# Variants of a nanobody against a bacterial KTSC domain protein

A glutamine on a helix stood at the center of this site on a bacterial KTSC domain-containing protein, with CDR1 and CDR2 of the starting nanobody gathered around it.

Target sequence: MNWIETPESSNLTRFGYDKATHVLTVEFKNGGRYNYFDVPQPVFEQMKAAPSKGQFLAKTIKNNYRYARV

Starting nanobody: QVQLVESGGGMVQPGGSLRLSCAASGFTLDKFFMSWVRRAPGKGPEWVSTISNPEYPPSYADSVKGRFTISRDNAKNTLYLQMNSLKPEDTALYYCTAYPLGPRRSSYSGKLYWGQGTQVTVSS

Here is the predicted structure of the unmutated complex.
């Protein structure tokens, strides 16, 4: 899994995606790490393109996919 | 019911251009993540490009950046893929797909819809 660093984000340190399992992993600046399950690749690819990764996560990911702390 | 019908495929020489269309019915394009996915002979599906909300720029696979442009015409409910500088490795069956935007409350709302595909062949 390749990490995408987000140094410009106030909330996120980095995120990554596993195409085989459809799991999105997000690491927050406060140290928390979460898995979001059953995230389709198109949704991940739009997160990569979003101007604000944190807002995309809040609006599009967090409310739509099951998640668990790692 | 959701239907997606691709067209515009064909044979073209390397360096050529094609414009694919995907006519959608049963839904409005602006309610979905719209994508192009391709399947080359003997290979699994490869994501090509996605367009969704107007506030987000389209996304592209690295292999097609700068050569392909995804767009849509909401009045015609049609998705497009402009393919320039085509290479033999772009040869594939190209599918239009749709995935609903917004909250998922059931397995039905989380379904990825596929067209039948349109063949693109790039050879000299």
């Amino acid at each position: 899994m390749n990490w995408i660093e987000t140094p410009e984000s106030s909330n996120l340190t980095r995120f990554g995606y596993d195409k085989a399992t459809h799991v999105l992993t997000v690491e927050f600046k406060n140290g928390g790490r979460y898995n979001y399950f059953d995230v389709p690749q198109p949704v991940f690819e739009q997160m990569k393109a979003a101007p604000s990764k944190g807002q995309f996560l809040a609006k599009t990911i967090k409310n739509n996919y099951r998640y668990a702390r790692v | 019911q959701v239907q997606l019908v691709e067209s515009g495929g064909g044979m073209v020489q390397p360096g050529g251009s094609l414009r694919l269309s995907c006519a959608a019915s049963g839904f409005t394009l602006d309610k979905f993540f719209m994508s192009w996915v391709r399947r080359a002979p003997g290979k699994g599906p490869e994501w090509v490009s996605t367009i969704s909300n107007p506030e987000y720029p389209p996304s592209y696979a690295d292999s097609v950046k700068g050569r392909f442009t995804i767009s849509r015409d909401n009045a015609k409910n049609t998705l497009y893929l402009q393919m320039n500088s085509l290479k033999p490795e772009d040869t594939a069956l190209y599918y239009c797909t749709a995935y609903p935007l917004g909250p998922r409350r059931s397995s039905y709302s989380g379904k990825l819809y596929w067209g039948q595909g349109t063949q693109v062949t790039v050879s000299s």

Every structure here was predicted, and every outcome came from comparing computed interfaces, not from measurement. Residues are numbered sequentially along each chain, without an antibody numbering scheme. Each variant was built on the running best and compared with it.

1. L29I, in CDR1, came out ahead of the starting design in the prediction and was kept. Neither leucine nor isoleucine made steady contact with the target, but the binder's Thr50 gained packing against target Pro42. The β-branched side chain may have adjusted how the loops sat, an indirect effect at most.

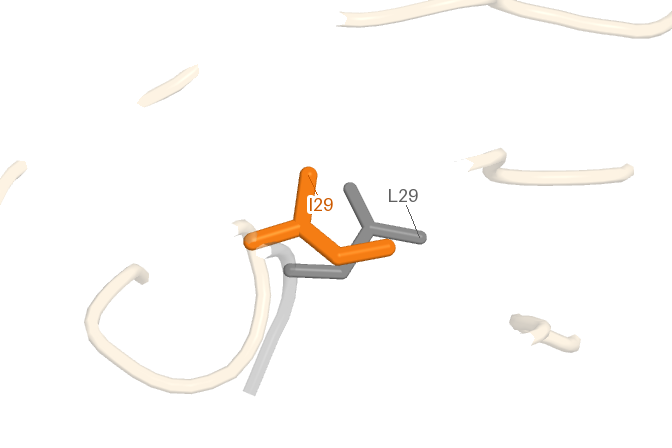
L29I, with the old side chain gray and the new one orange; target residues, blue in these close-ups, are too distant to appear here. Each close-up shows one of several predicted models, with close polar atoms joined by dashes; the text counts only contacts that most of the models share.

2. L112R, in CDR3, was predicted to be severely damaging and was dropped. Leu112 had no steady target contact, yet with arginine there the nanobody could not be placed reliably. A long, charged side chain may have disturbed the loop's own packing, though the contacts offered no explanation.

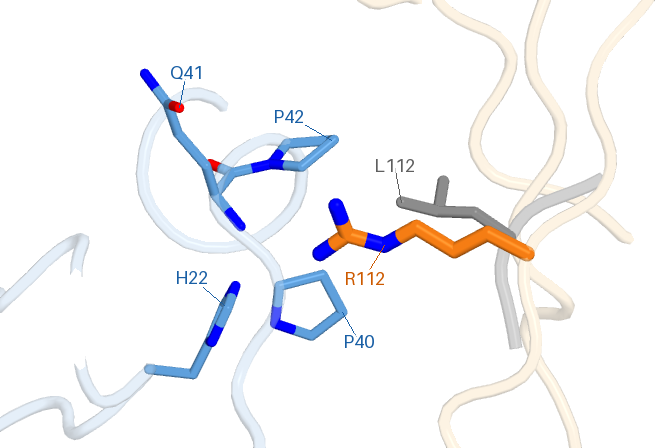
L112R beside target His22, Pro40, Gln41 and Pro42.

3. With F33S, in CDR1, computed binding went down sharply. The phenylalanine ring had rested against target Val43, Gln46 and Thr60, and the serine variant gave no trustworthy arrangement of the complex. A small hydroxyl side chain presumably could not cover that surface, and Phe33 stayed.

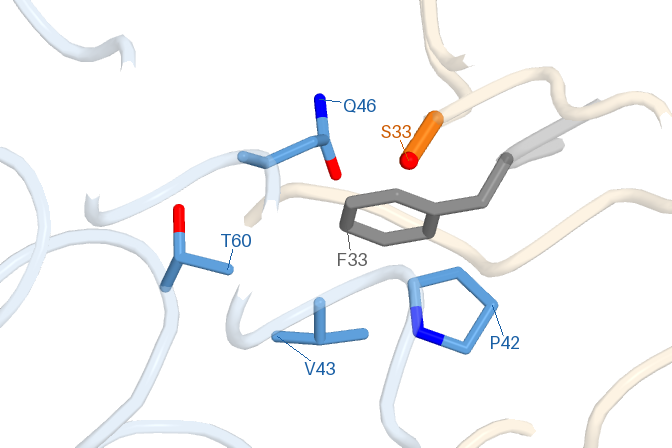
F33S with target Pro42, Val43, Gln46 and Thr60.

4. P103L, in CDR3, was computed to be favorable and joined L29I in the running best. Proline had only grazed target Asn64, whereas leucine packed against both Asn64 and Tyr65. Its longer nonpolar side chain, or the freer backbone, probably improved the fit to this target loop.

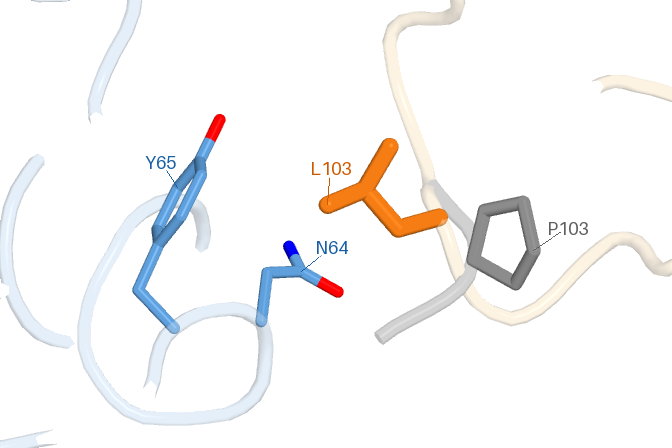
P103L next to target Asn64 and Tyr65.

5. L103P/L112T, both in CDR3, came out far behind in the prediction and was discarded. Restoring proline gave up the packing against target Asn64 and Tyr65, while threonine lost the faint contact Leu112 now made with target Pro42. The drop exceeded the earlier gain from P103L, suggesting that Thr112 carried a cost too.

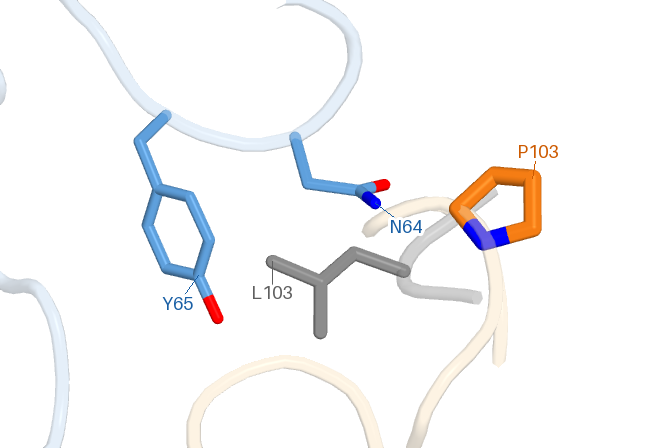
The L103P edit with target Asn64 and Tyr65.

6. Y99V/L103Y, also in CDR3, was predicted to destabilize the complex and was not kept. The binder's Tyr99 had lain against target Pro40 and Val43 and hydrogen-bonded to Tyr65; valine reached only Pro40. Tyr103 retained leucine's partners, target Asn64 and Tyr65. Valine's short reach seemed the likelier cause, but the edits were not separated.

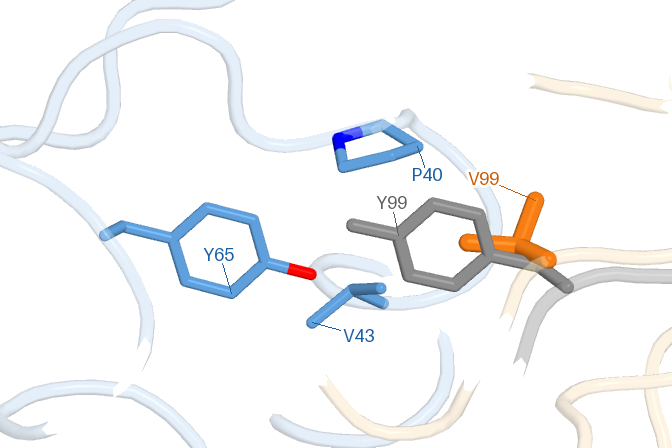
The Y99V edit with target Pro40, Val43 and Tyr65.

7. P58K, in CDR2, was computed to be strongly unfavorable, so proline remained. It had only brushed target Gln46, and lysine found no steady partner. So small a contact hardly explained the result; proline may instead have held the backbone in shape for its binder neighbors, Pro57 and Ser59.

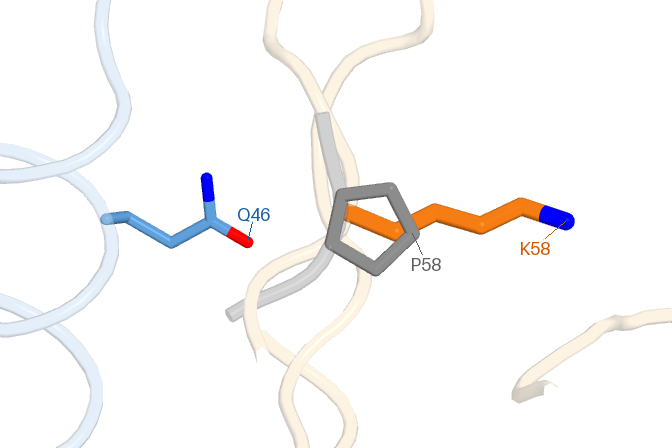
P58K near target Gln46.

8. N53T, in CDR2, raised computed binding, making the running best L29I/N53T/P103L. Neither asparagine nor threonine engaged the target consistently, so the contacts left the gain unexplained. An effect on the loop's conformation was one possibility.

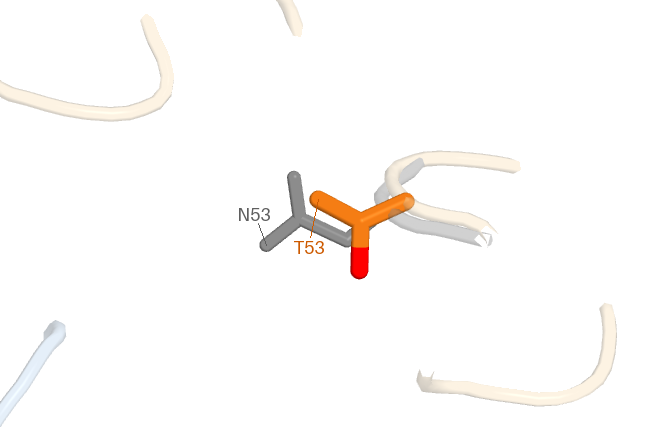
N53T, with no target residue near enough to draw.

9. S59H, in CDR2, was predicted to be highly damaging and was set aside. Serine had fitted against target Glu45, hydrogen-bonding to its backbone and to Gln46. With histidine, no dependable binding geometry emerged, probably because the ring was too large for a position so close to the helix.

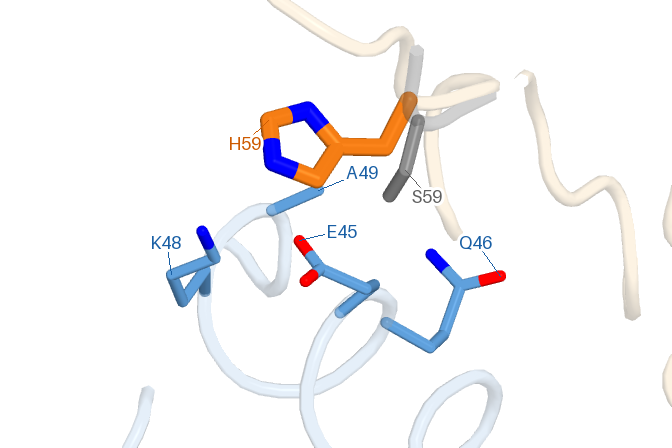
S59H with target Glu45, Gln46, Lys48 and Ala49.

10. G102N/L103P, in CDR3, was predicted to be advantageous, and both edits were carried forward. Asn102, like the glycine, only skimmed target Asn64. Pro103 lost leucine's contact with target Tyr65 but lay against Asn64, as the binder's Arg104 now did too. Since proline had earlier trailed leucine, Asn102 may have reshaped the loop to suit it, although G102N was never tried alone.

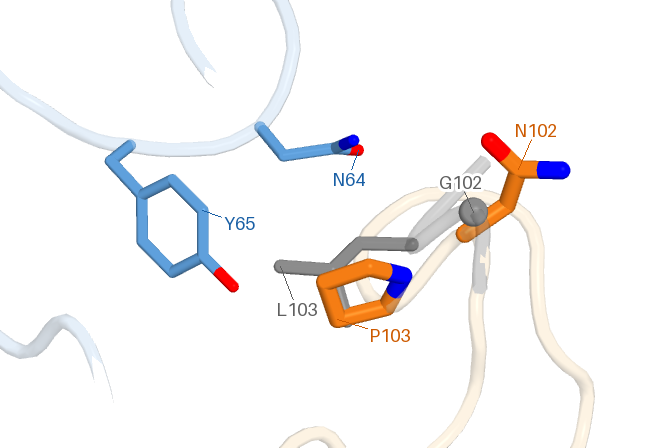
G102N/L103P beside target Asn64 and Tyr65.

11. F33L, in CDR1, fell far behind in the prediction and was dropped. Leucine still met target Val43 and Gln46 but exchanged Thr60 for Pro42. Elsewhere, the binder's Thr50 lost target Pro42, and its Pro57 and Ser59 lost hydrogen bonds to target Gln46 and the Glu45 backbone, respectively. The full aromatic ring apparently helped seat CDR2 on the helix.

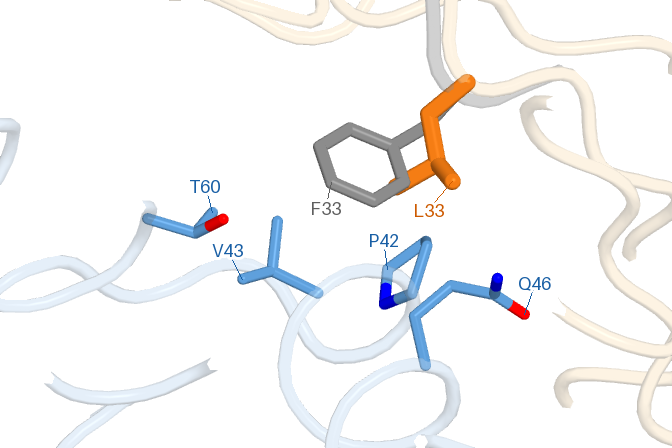
F33L among target Pro42, Val43, Gln46 and Thr60.

12. Y99H, in CDR3, left computed binding about level, and the running best stood. Histidine kept the contact with target Pro40 and the hydrogen bond to Tyr65 but lost Val43. The binder's Asn102 gained a hydrogen bond to target Asn64, and its Pro103 and Leu112 reached target Tyr65 and Pro40, respectively, while its Ser52 lost packing against target Gln46. These shifts may have balanced out.

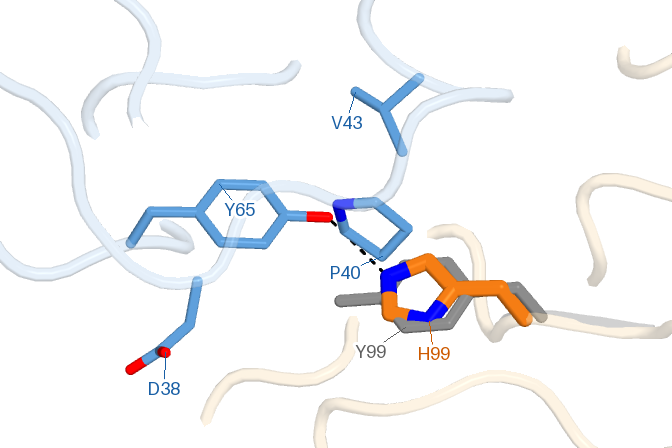
Y99H with target Asp38, Pro40, Val43 and Tyr65.

13. Y99F was predicted to be tolerated, with essentially no change, and was not adopted. Phenylalanine still covered target Pro40 and Val43, and it packed against Tyr65 in place of the hydrogen bond. Taken with the histidine and valine variants, this suggested that the ring mattered more than the hydroxyl.

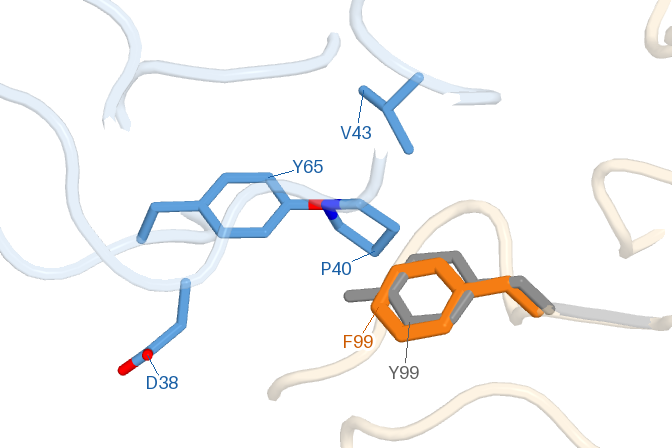
Y99F with target Asp38, Pro40, Val43 and Tyr65.

14. S52Y/E55D, both in CDR2, was predicted to destabilize the complex greatly and was discarded. Tyr52 stayed against target Gln46, reached Phe56 and hydrogen-bonded to Thr60, but lacked serine's hydrogen bond to Gln46. The shorter Asp55 lost the salt bridge to target Lys59 and merely grazed Pro51. The binder's Pro57 gained target Pro51, while its Ser59 lost the bond to the Glu45 backbone. Either added bulk or the broken charge pair could have been responsible.

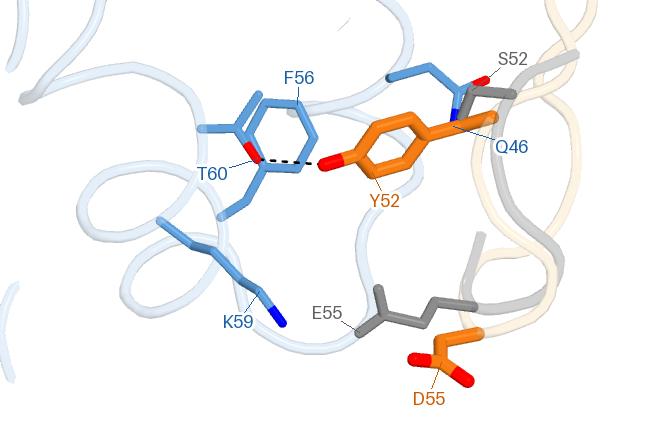
S52Y/E55D with target Gln46, Phe56, Lys59 and Thr60.

15. With P103N, in CDR3, computed binding went down, so proline stayed. Where proline had simply rested on target Asn64, asparagine added backbone-mediated hydrogen bonds to it and contact with Tyr65. The binder's Arg104 backbone also bonded to Asn64, but its Tyr99 lost the bond to target Tyr65. Because Y99F had tolerated that loss, a looser loop or the cost of burying polar groups seemed more plausible.

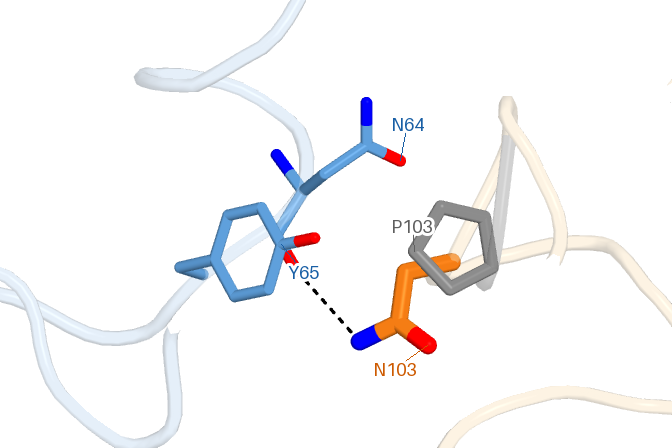
P103N next to target Asn64 and Tyr65.

16. S59Y, in CDR2, was computed to be very unfavorable and was not kept. Tyrosine still contacted and hydrogen-bonded to target Glu45, but serine's bonds to that residue's backbone and to Gln46 were gone. The binder's Thr50 came off target Pro42 and Gln46, while its Trp47, Tyr56 and Pro57 picked up target Pro42, Gln46 and Pro51, respectively. As with histidine, bulk probably prevented a close fit.

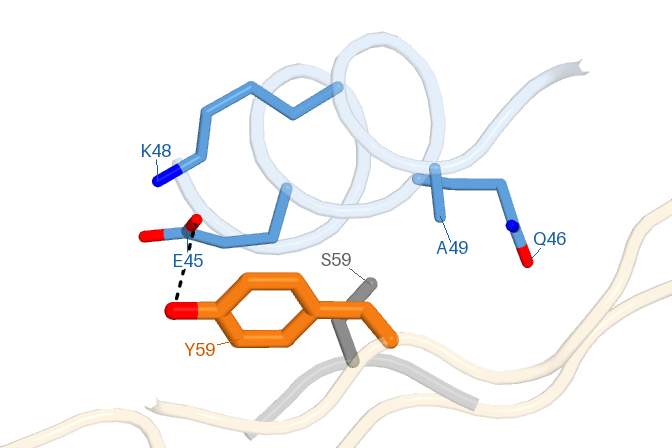
S59Y with target Glu45, Gln46, Lys48 and Ala49.

The best design overall was variant 10, carrying L29I/N53T/G102N, with position 103 back at its original proline. It came out far ahead of the start in the prediction, and its interface was modelled with confidence.

Final nanobody: QVQLVESGGGMVQPGGSLRLSCAASGFTIDKFFMSWVRRAPGKGPEWVSTISTPEYPPSYADSVKGRFTISRDNAKNTLYLQMNSLKPEDTALYYCTAYPLNPRRSSYSGKLYWGQGTQVTVSS

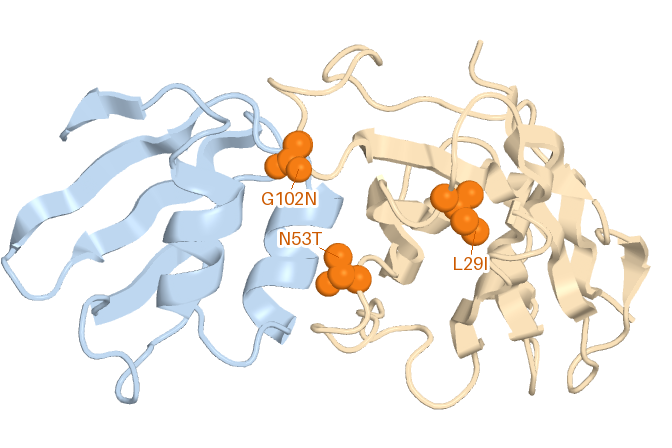
The final complex, with the target pale blue, the binder pale orange and side chains that differ from the start as orange spheres.

The predictions favored a binder that closely surrounded target Gln46, with an aromatic Phe33, small hydroxyl side chains at Thr50, Ser52 and Ser59, and a backbone hydrogen bond from Pro57. Around that core, the binder's Trp47 covered target Gln41 and Glu45, its Tyr56 covered target Ala50, Pro51 and Phe56, and its Glu55 paired with target Lys59, though none of these was varied alone. In CDR3, the predictions favored a ring at position 99 against target Pro40 and Tyr65, and nonpolar packing from position 103 against target Asn64. They also favored Ile29, Thr53 and, alongside Pro103, Asn102, despite little or no direct contact. They argued against shrinking Phe33, enlarging Ser59, combining a bulky residue 52 with a shorter acid at 55, and putting long, positively charged side chains in place of Pro58 or Leu112.